# Substitutions in an antibody Fv against mouse Multimerin-2

The target was the C1q domain of mouse Multimerin-2: ETGSPVAFYAGSSEGATALQMVKFNTTSINVGSSYFPEHGYFRAPKRGVYLFAVSITFGPGPGMGQLVFEGHHRVPVYSTEQRGGSTATTFAMVELQKGERAWFELIQGSATKGSQPGTAFGGFLMFKT

The starting Fv was: VH: QVQLQESGPGLVKPSETLSLTCTVSGFSDDPYWWHWVRQAPGKGLEWLGVISTFGFTVYNTPFTSRLTISVDTSKNQFSLKLSSVTAADTAVYYCARRDNSYFEHWGQGTLVTVSS VL: EIVLTQSPDFQSVTPKEKVTITCRASQSVYNALHWYQQKPDQSPKLLIKHASKLESGIPSRFSGSGSGTDFTLTINSLEAEDAATYYCQQVVSSPWTFGQGTKLEIK

Structure prediction before any mutation:
């Protein structure tokens, strides 16, 4: 039992193109109010081990993005599909200090909007440390 | 409201290094992306590269061997160094911040002339 | 690299006329195409984002259309202050590229 739960899940109403932090603005879960859709990042309310996942439906051509964590972890996600419409997913387990942030950056290509969840970002606190 | 201002020498000799600084008022620790764009006299705009607040860089391909972009968050600045300059590098240099997909915030630009 | 080709390079125009500027991309950029206005000795100014969305504070005589590879900027009733150079920009793939520009001058 972790006490106060922390979890979030958000999609993207507009999608994104490369060289930006992606703002996942269609929040469907934000328990503990630790995801900030206006900024596009999660901020850890407690020190602990968190799981994060991102799913990206890429447009045509090569695509690349990365999960970014304060504390210098970057976890990439790729697609080489030329025609587009492919969905790629990656995840990470990361220990964050209180106040450290997590977000997703799109480095190459485009991400389609998620009217069905093909482009989404989420995570939860697994346990405090 | 963010404002950007380029600074640095207006004249640089051939083969030397062009060095510019962009000073940002309203600097935030949010992970924005900070760009350099240049424009030769009478010519169009050319994107040079970008740095994120946390130091991740992407450079336009012709410049990968000569261009360095860096950020100093303690000074609210990001910088450009372009080595081995020639007359072809004479241009107005702009710094810019992007929010989303487009450049909302541009500096005023600074002319750098490469000449003996 | 995605090449953006604008047409025309230059146009001499009369106030109150309708002016059309085109931008063609060498491959699809979807709607990730932006238009900027640049007056002499000034920084570029965003006019149209996402091919067709007018930026706040830009007069309604400006409009944009298109998707994929073919895009158009339209000035429905040209005013004297619209004399400037106009650029399209794609932001789908690095390196980001601009069109070569279209210069409008008043007759």
């Amino acid at each position: 039992e972790t006490g106060s739960p922390v979890a979030f899940y958000a999609g993207s109403s507009e999608g994104a193109t490369a060289l930006q932090m992606v703002k996942f603005n269609t929040t469907s879960i934000n328990v503990g109010s630790s995801y900030f859709p206006e900024h596009g990042y999660f901020r850890a309310p407690k020190r602990g081990v968190y799981l994060f996942a991102v799913s990206i439906t890429f447009g045509p051509g090569p695509g690349m993005g990365q999960l970014v964590f304060e504390g210098h972890h970057r976890v990439p996600v790729y697609s080489t599909e030329q025609r587009g419409g492919s969905t790629a997913t990656t995840f990470a387990m990361v220990e964050l200090q209180k106040g450290e942030r997590a977000w997703f950056e799109l480095i190459q290509g485009s991400a389609t909007k998620g009217s069905q969840p093909g482009t989404a970002f989420g995570g939860f606190l697994m346990f405090k440390t | 409201q963010v404002q950007l201002q380029e600074s640095g020498p207006g004249l640089v000799k051939p083969s030397e290094t062009l060095s510019l600084t962009c000073t940002v008022s309203g600097f935030s620790d949010d992970p924005y992306w900070w760009h350099w764009v240049r424009q030769a006299p009478g010519k169009g705009l050319e994107w040079l590269g970008v740095i994120s607040t946390f130091g991740f860089t992407v450079y336009n391909t012709p410049f990968t061997s000569r261009l360095t972009i860096s950020v100093d968050t303690s000074k609210n600045q990001f910088s450009l160094k372009l080595s081995s300059v020639t007359a072809a590098d004479t241009a107005v240099y702009y710094c810019a911040r992007r929010d989303n997909s487009y450049f909302e915030h541009w500096g005023q630009g600074t002319l750098v002339t490469v000449s003996s | 690299e995605i090449v953006l080709t604008q047409s025309p390079d230059f146009q001499s125009v009369t106030p109150k006329e309708k002016v059309t500027i085109t931008c063609r991309a060498s491959q699809s950029v979807y709607n990730a195409l932006h238009w900027y206005q640049q007056k002499p000795d000034q920084s570029p100014k965003l006019l149209i984002k996402h091919a067709s969305k007018l930026e706040s504070g830009i007069p309604s005589r400006f409009s944009g259309s298109g998707s994929g590879t073919d895009f158009t900027l339209t000035i429905n009733s040209l005013e004297a202050e619209d004399a400037a150079t106009y650029y399209c920009q794609q932001v789908v793939s690095s390196p980001w590229t601009f069109g070569q520009g279209t210069k409008l001058e008043i007759k």

Numbering is sequential along each chain; antibody residues carry VH or VL, and target residues have no prefix. All structures and binding effects here were predicted, so experiments might show something different.

The site spanned several strands and neighboring loops. L19 lay against VH W33, VH W47, VH V58 and VL W96, while VH P31 rested on M21, Y41 and W103. In CDR-H2, VH F54 met E70 and W103, and VH F56 met R74 and I107. Each mutant was built on and compared with the baseline, the best design so far.

Mutant 1. VH F54S, VH F56T and VL V92L were together predicted to bind more strongly than the starting baseline. Both CDR-H2 positions traded aromatic packing for hydrogen bonds: VH S54 to R74 and E105, and VH T56 to those two and Q66. VH S52 also gained a bond to E105, while VL L92 remained peripheral. Small hydroxyl side chains plausibly suited this polar patch, although no substitution was isolated. All three were carried forward.

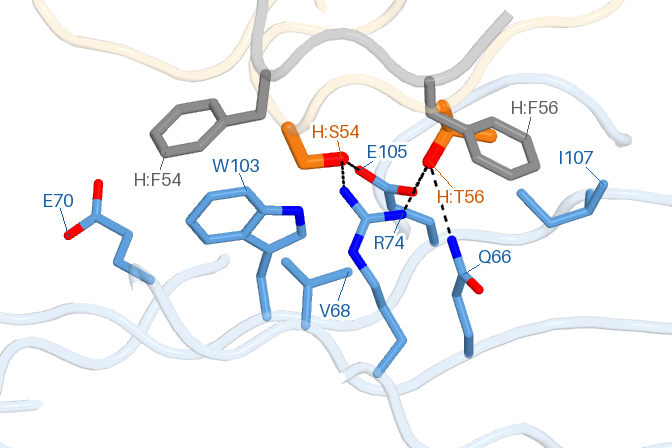
VH F54S and VH F56T near Q66, R74 and E105, with old side chains gray, new ones orange and target residues blue. Dashes in these pictures mark polar contacts in a single prediction; a bond that most other predictions lack is treated as absent in the text.

Mutant 2. With VH W33F and VH T56F, predicted association was on par with the baseline, which was kept. In CDR-H1, VH F33 preserved the tryptophan's contacts with L19, Q20 and E105 and added I107. VH F56 gave up the threonine's hydrogen bonds to lie against I107, so packing may have offset the lost polar contacts.

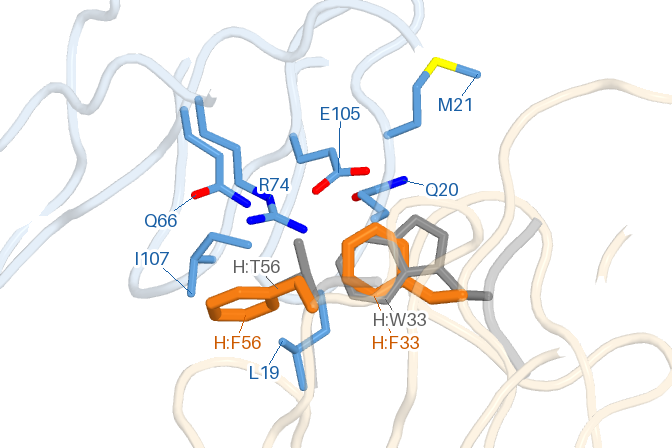
VH W33F and VH T56F near L19, Q66, E105 and I107.

Mutant 3. VH V50L with VH S54W was modelled to bind far more loosely, and both were dropped. VH L50 still touched L19. VH W54 reached E70, R101 and W103 but lost the serine's bond to E105. VH P31 also lost W103, and VH W33 lost L19, suggesting that added bulk disturbed the surrounding fit.

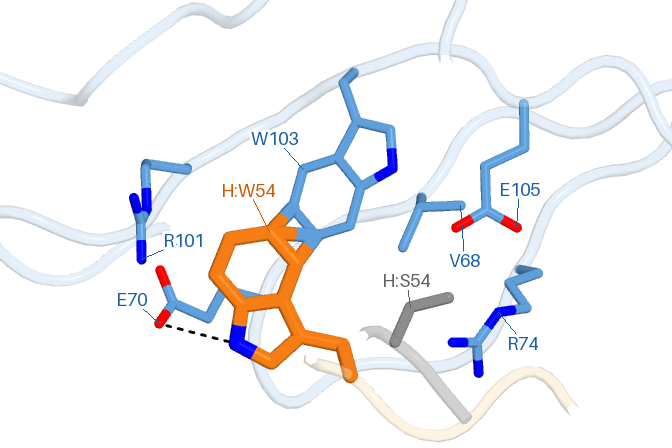
VH S54W near E70, R74, R101 and W103.

Mutant 4. Against the baseline, VH T56F, VH S101G and VL L92Y gave equivalent predicted binding. VH F56 replaced hydrogen bonds with packing against R74 and I107. The backbone of VH G101 gained a bond to Q20, and VL Y92 gained one to the P60 backbone. Gains and losses apparently balanced, and nothing was adopted.

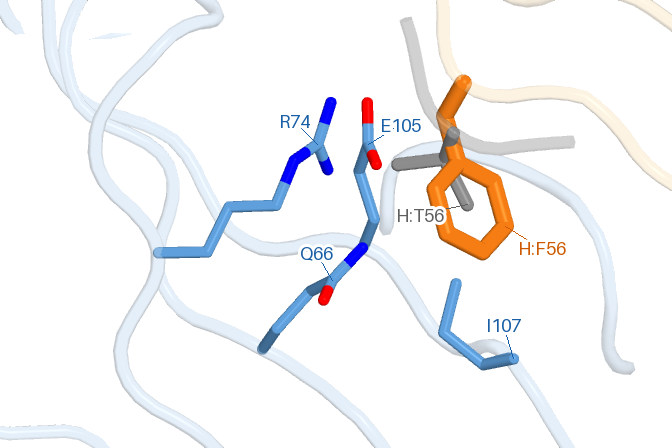
VH T56F near Q66, R74, E105 and I107.

Mutant 5. For the Fv carrying VH S54K and VL A32F, computed association was disfavored, so the baseline stayed. The lysine exchanged the serine's bonds to R74 and E105 for a salt bridge with E70, and VL F32 added packing against T17, P60 and S110. However, VH S52 lost its bond to E105, and VH T56 its bond to Q66. A long side chain at VH 54 may again have disrupted the polar network.

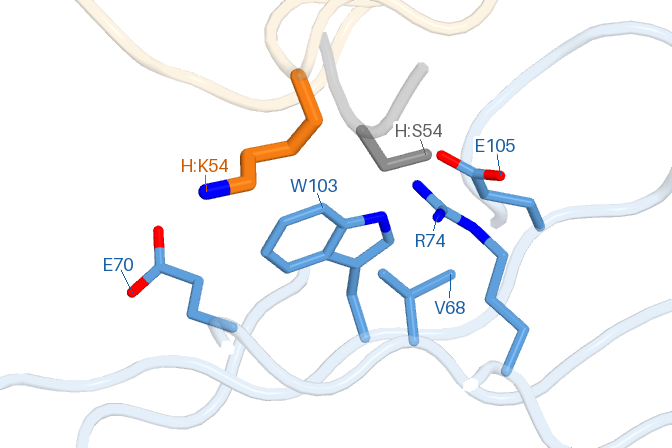
VH S54K near E70, R74, W103 and E105.

Mutant 6. VH S52N with VL V91T was expected to bind much like the baseline, and neither was retained. The asparagine bonded to E105 as the serine had. VL 91 held T17 through its backbone, a contact that either residue could supply.

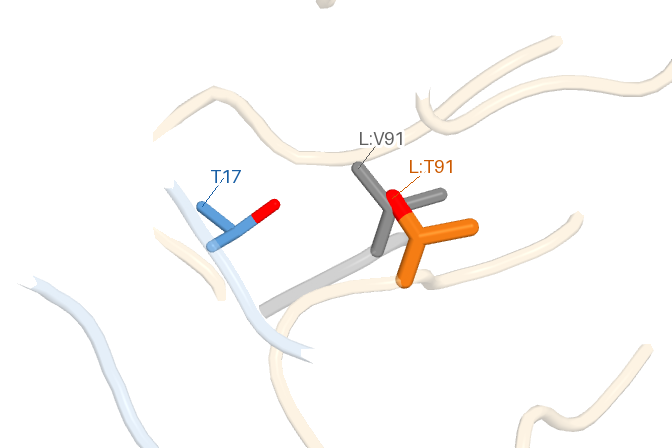
VL V91T beside T17.

Mutant 7. VH Y32H with VH Y102L gave slightly stronger predicted binding and became the baseline. Neither position contacted the target consistently, before or after, so direct contacts did not explain the gain. Elsewhere, VH H35 met L19 and VL L92 formed a backbone bond with G109, while VL V91 lost its bond to T17.

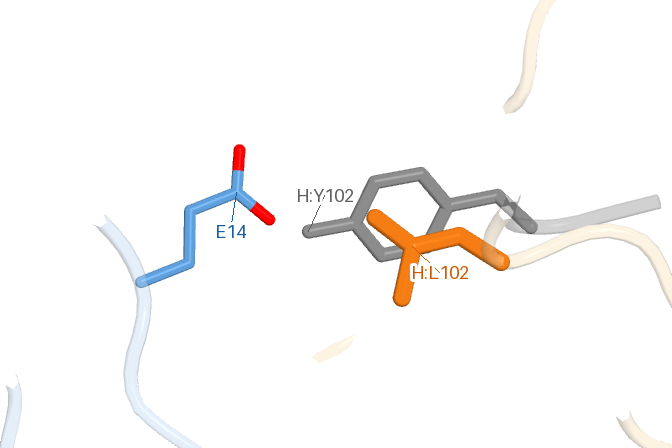
VH Y102L shown with E14.

Mutant 8. With VH S52A alone, modelled association was favored over the baseline, and the alanine was kept. By now the serine only grazed E105, as did its replacement, and VH S54 lost one bond to R74. The contacts therefore offered no clear reason. One possibility is that alanine avoided the cost of burying a poorly paired hydroxyl.

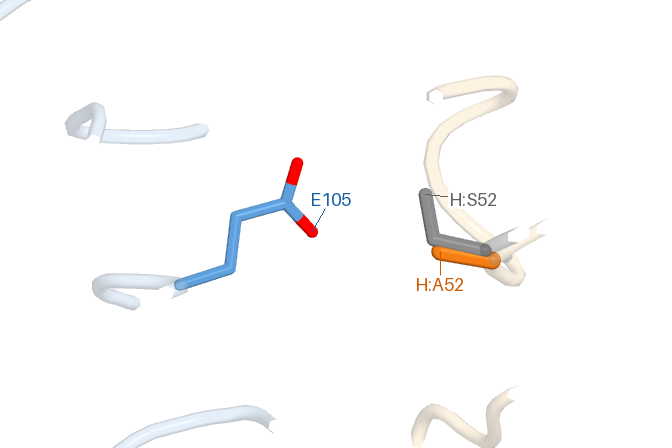
VH S52A beside E105.

Mutant 9. The mutant with VH W33F, VH S101G and VL P95Q was predicted to bind about as tightly as the baseline and was set aside. VH F33 again added I107, VH G101 only brushed Q20, and VL 95 stayed out of contact. VH D29 lost its salt bridges to R43 and R101 without an evident net penalty.

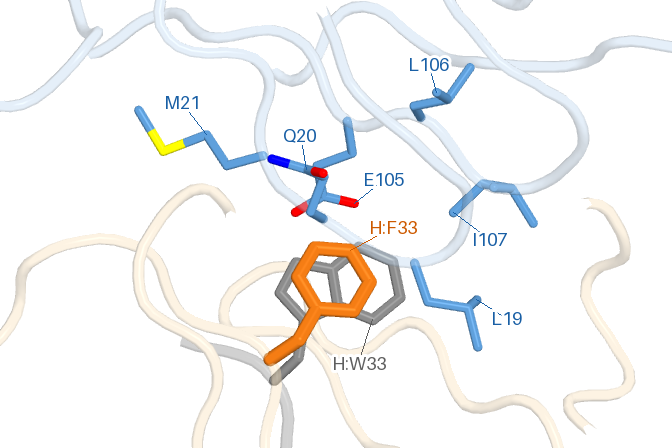
VH W33F near L19, Q20, E105 and I107.

Mutant 10. VH W33M, VL Y30M and VL V91F were together equivalent to the baseline in computed binding and were not kept. VH M33 retained L19, Q20 and E105, suggesting that an aromatic ring was optional there. VL M30 lost the tyrosine's packing against P60, while VL F91 gained packing and a backbone bond with T17, perhaps in compensation.

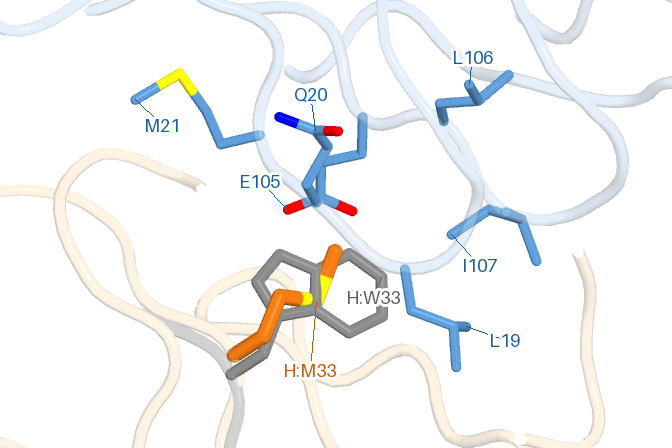
VH W33M near L19, Q20 and E105.

Mutant 11. For VH W33F with VL N31K, predicted association was level with the baseline, which stood. The phenylalanine once more reached I107, and neither residue at VL 31 engaged the target. Extra contact with I107 thus appeared insufficient for a gain.

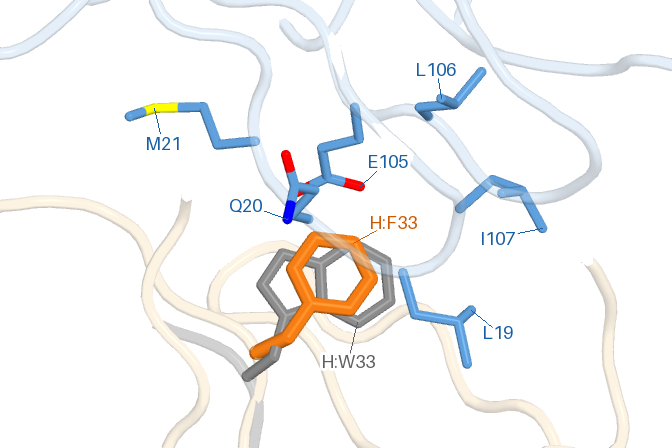
VH W33F among L19, Q20, E105 and I107.

Mutant 12. VH W33F with VH R98T was modelled to bind slightly more tightly, and both entered the baseline. VH F33 made its usual contacts. In CDR-H3, the arginine had been skimming T17 through Q20, whereas the threonine only brushed L19. Nearby, VH S101 gained hydrogen bonds to Q20 and the A18 backbone. Since earlier mutants containing VH W33F were neutral, removing a large, loosely engaged charge may have helped, alone or through the pairing.

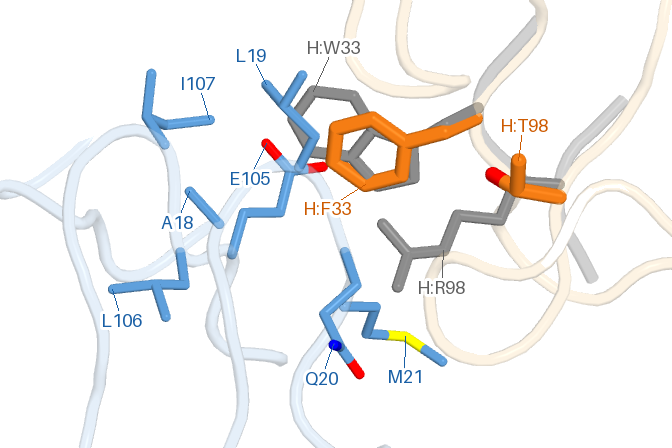
VH W33F and VH R98T near A18, L19, Q20 and I107.

Mutant 13. VH W34Y with VH S101G gave predicted binding equivalent to the baseline, and neither was adopted. VH 34 had no lasting target contact in either form. The glycine lost the serine's bonds to A18 and Q20, which were either dispensable or offset by new contacts elsewhere, such as VH D30 with Y41.

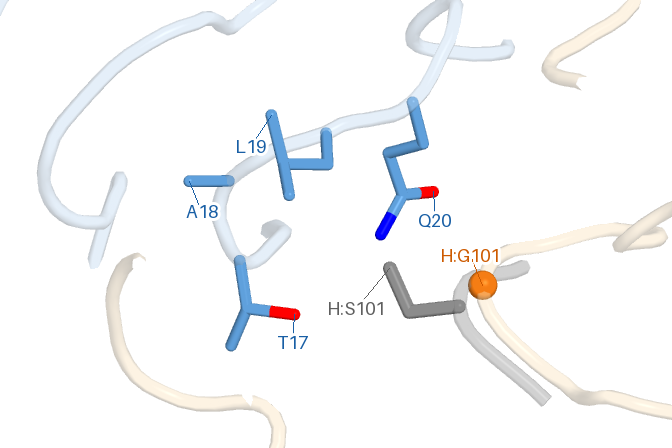
VH S101G near A18 and Q20.

Mutant 14. With VH D29Y, computed association was on par with the baseline, so the aspartate stayed. The tyrosine kept the backbone bond to R101 but lost the salt bridges to R43 and R101. Those charge pairs seemed nonessential, perhaps because water competed for them or because new packing by VH P31 and VH T56 compensated.

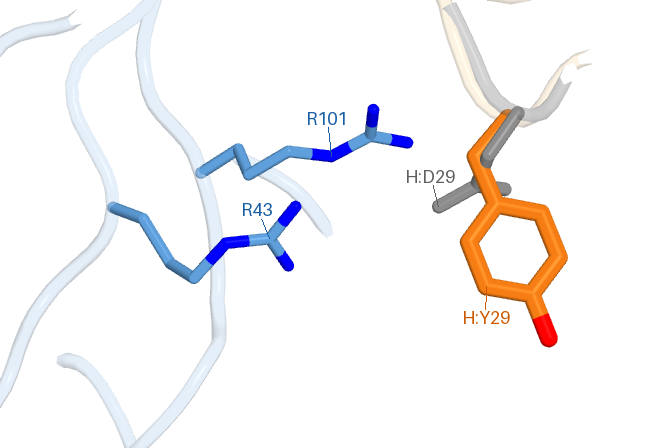
VH D29Y near R43 and R101.

The best design was mutant 12, predicted to bind far more strongly than the start. It carried VH Y32H, W33F, S52A, F54S, F56T, R98T and Y102L, plus VL V92L: VH: QVQLQESGPGLVKPSETLSLTCTVSGFSDDPHFWHWVRQAPGKGLEWLGVIATSGTTVYNTPFTSRLTISVDTSKNQFSLKLSSVTAADTAVYYCARTDNSLFEHWGQGTLVTVSS VL: EIVLTQSPDFQSVTPKEKVTITCRASQSVYNALHWYQQKPDQSPKLLIKHASKLESGIPSRFSGSGSGTDFTLTINSLEAEDAATYYCQQVLSSPWTFGQGTKLEIK

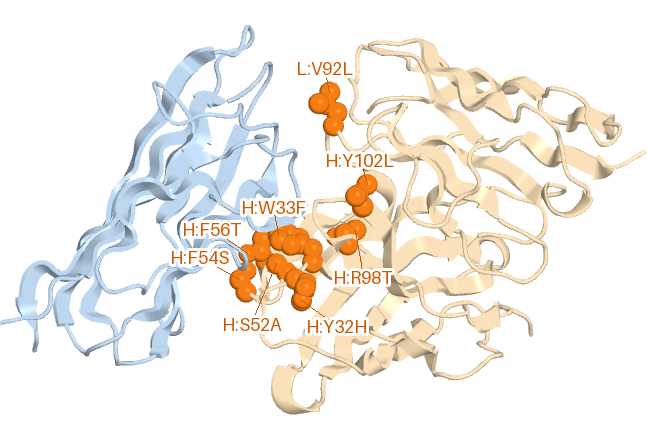
The final complex, with the target pale blue, the Fv pale orange and side chains that differ from the start as orange spheres.

Overall, the predictions favored an interface with hydrophobic side chains around L19, supplied by VH F33, VH W47, VH V50 and VL W96; tryptophan and methionine also served at VH 33. VH P31 against M21, Y41 and W103, and VH D30 against H39, extended the interface but were never varied. In CDR-H2, they favored alanine at VH 52 and, by inference from combined substitutions, a small polar residue at VH 54 facing R74 and E105. VH 56 tolerated threonine or phenylalanine, and VH 29 did not need a charge. The main thing to avoid appeared to be a bulky or long side chain at VH 54, even one that made new contacts of its own.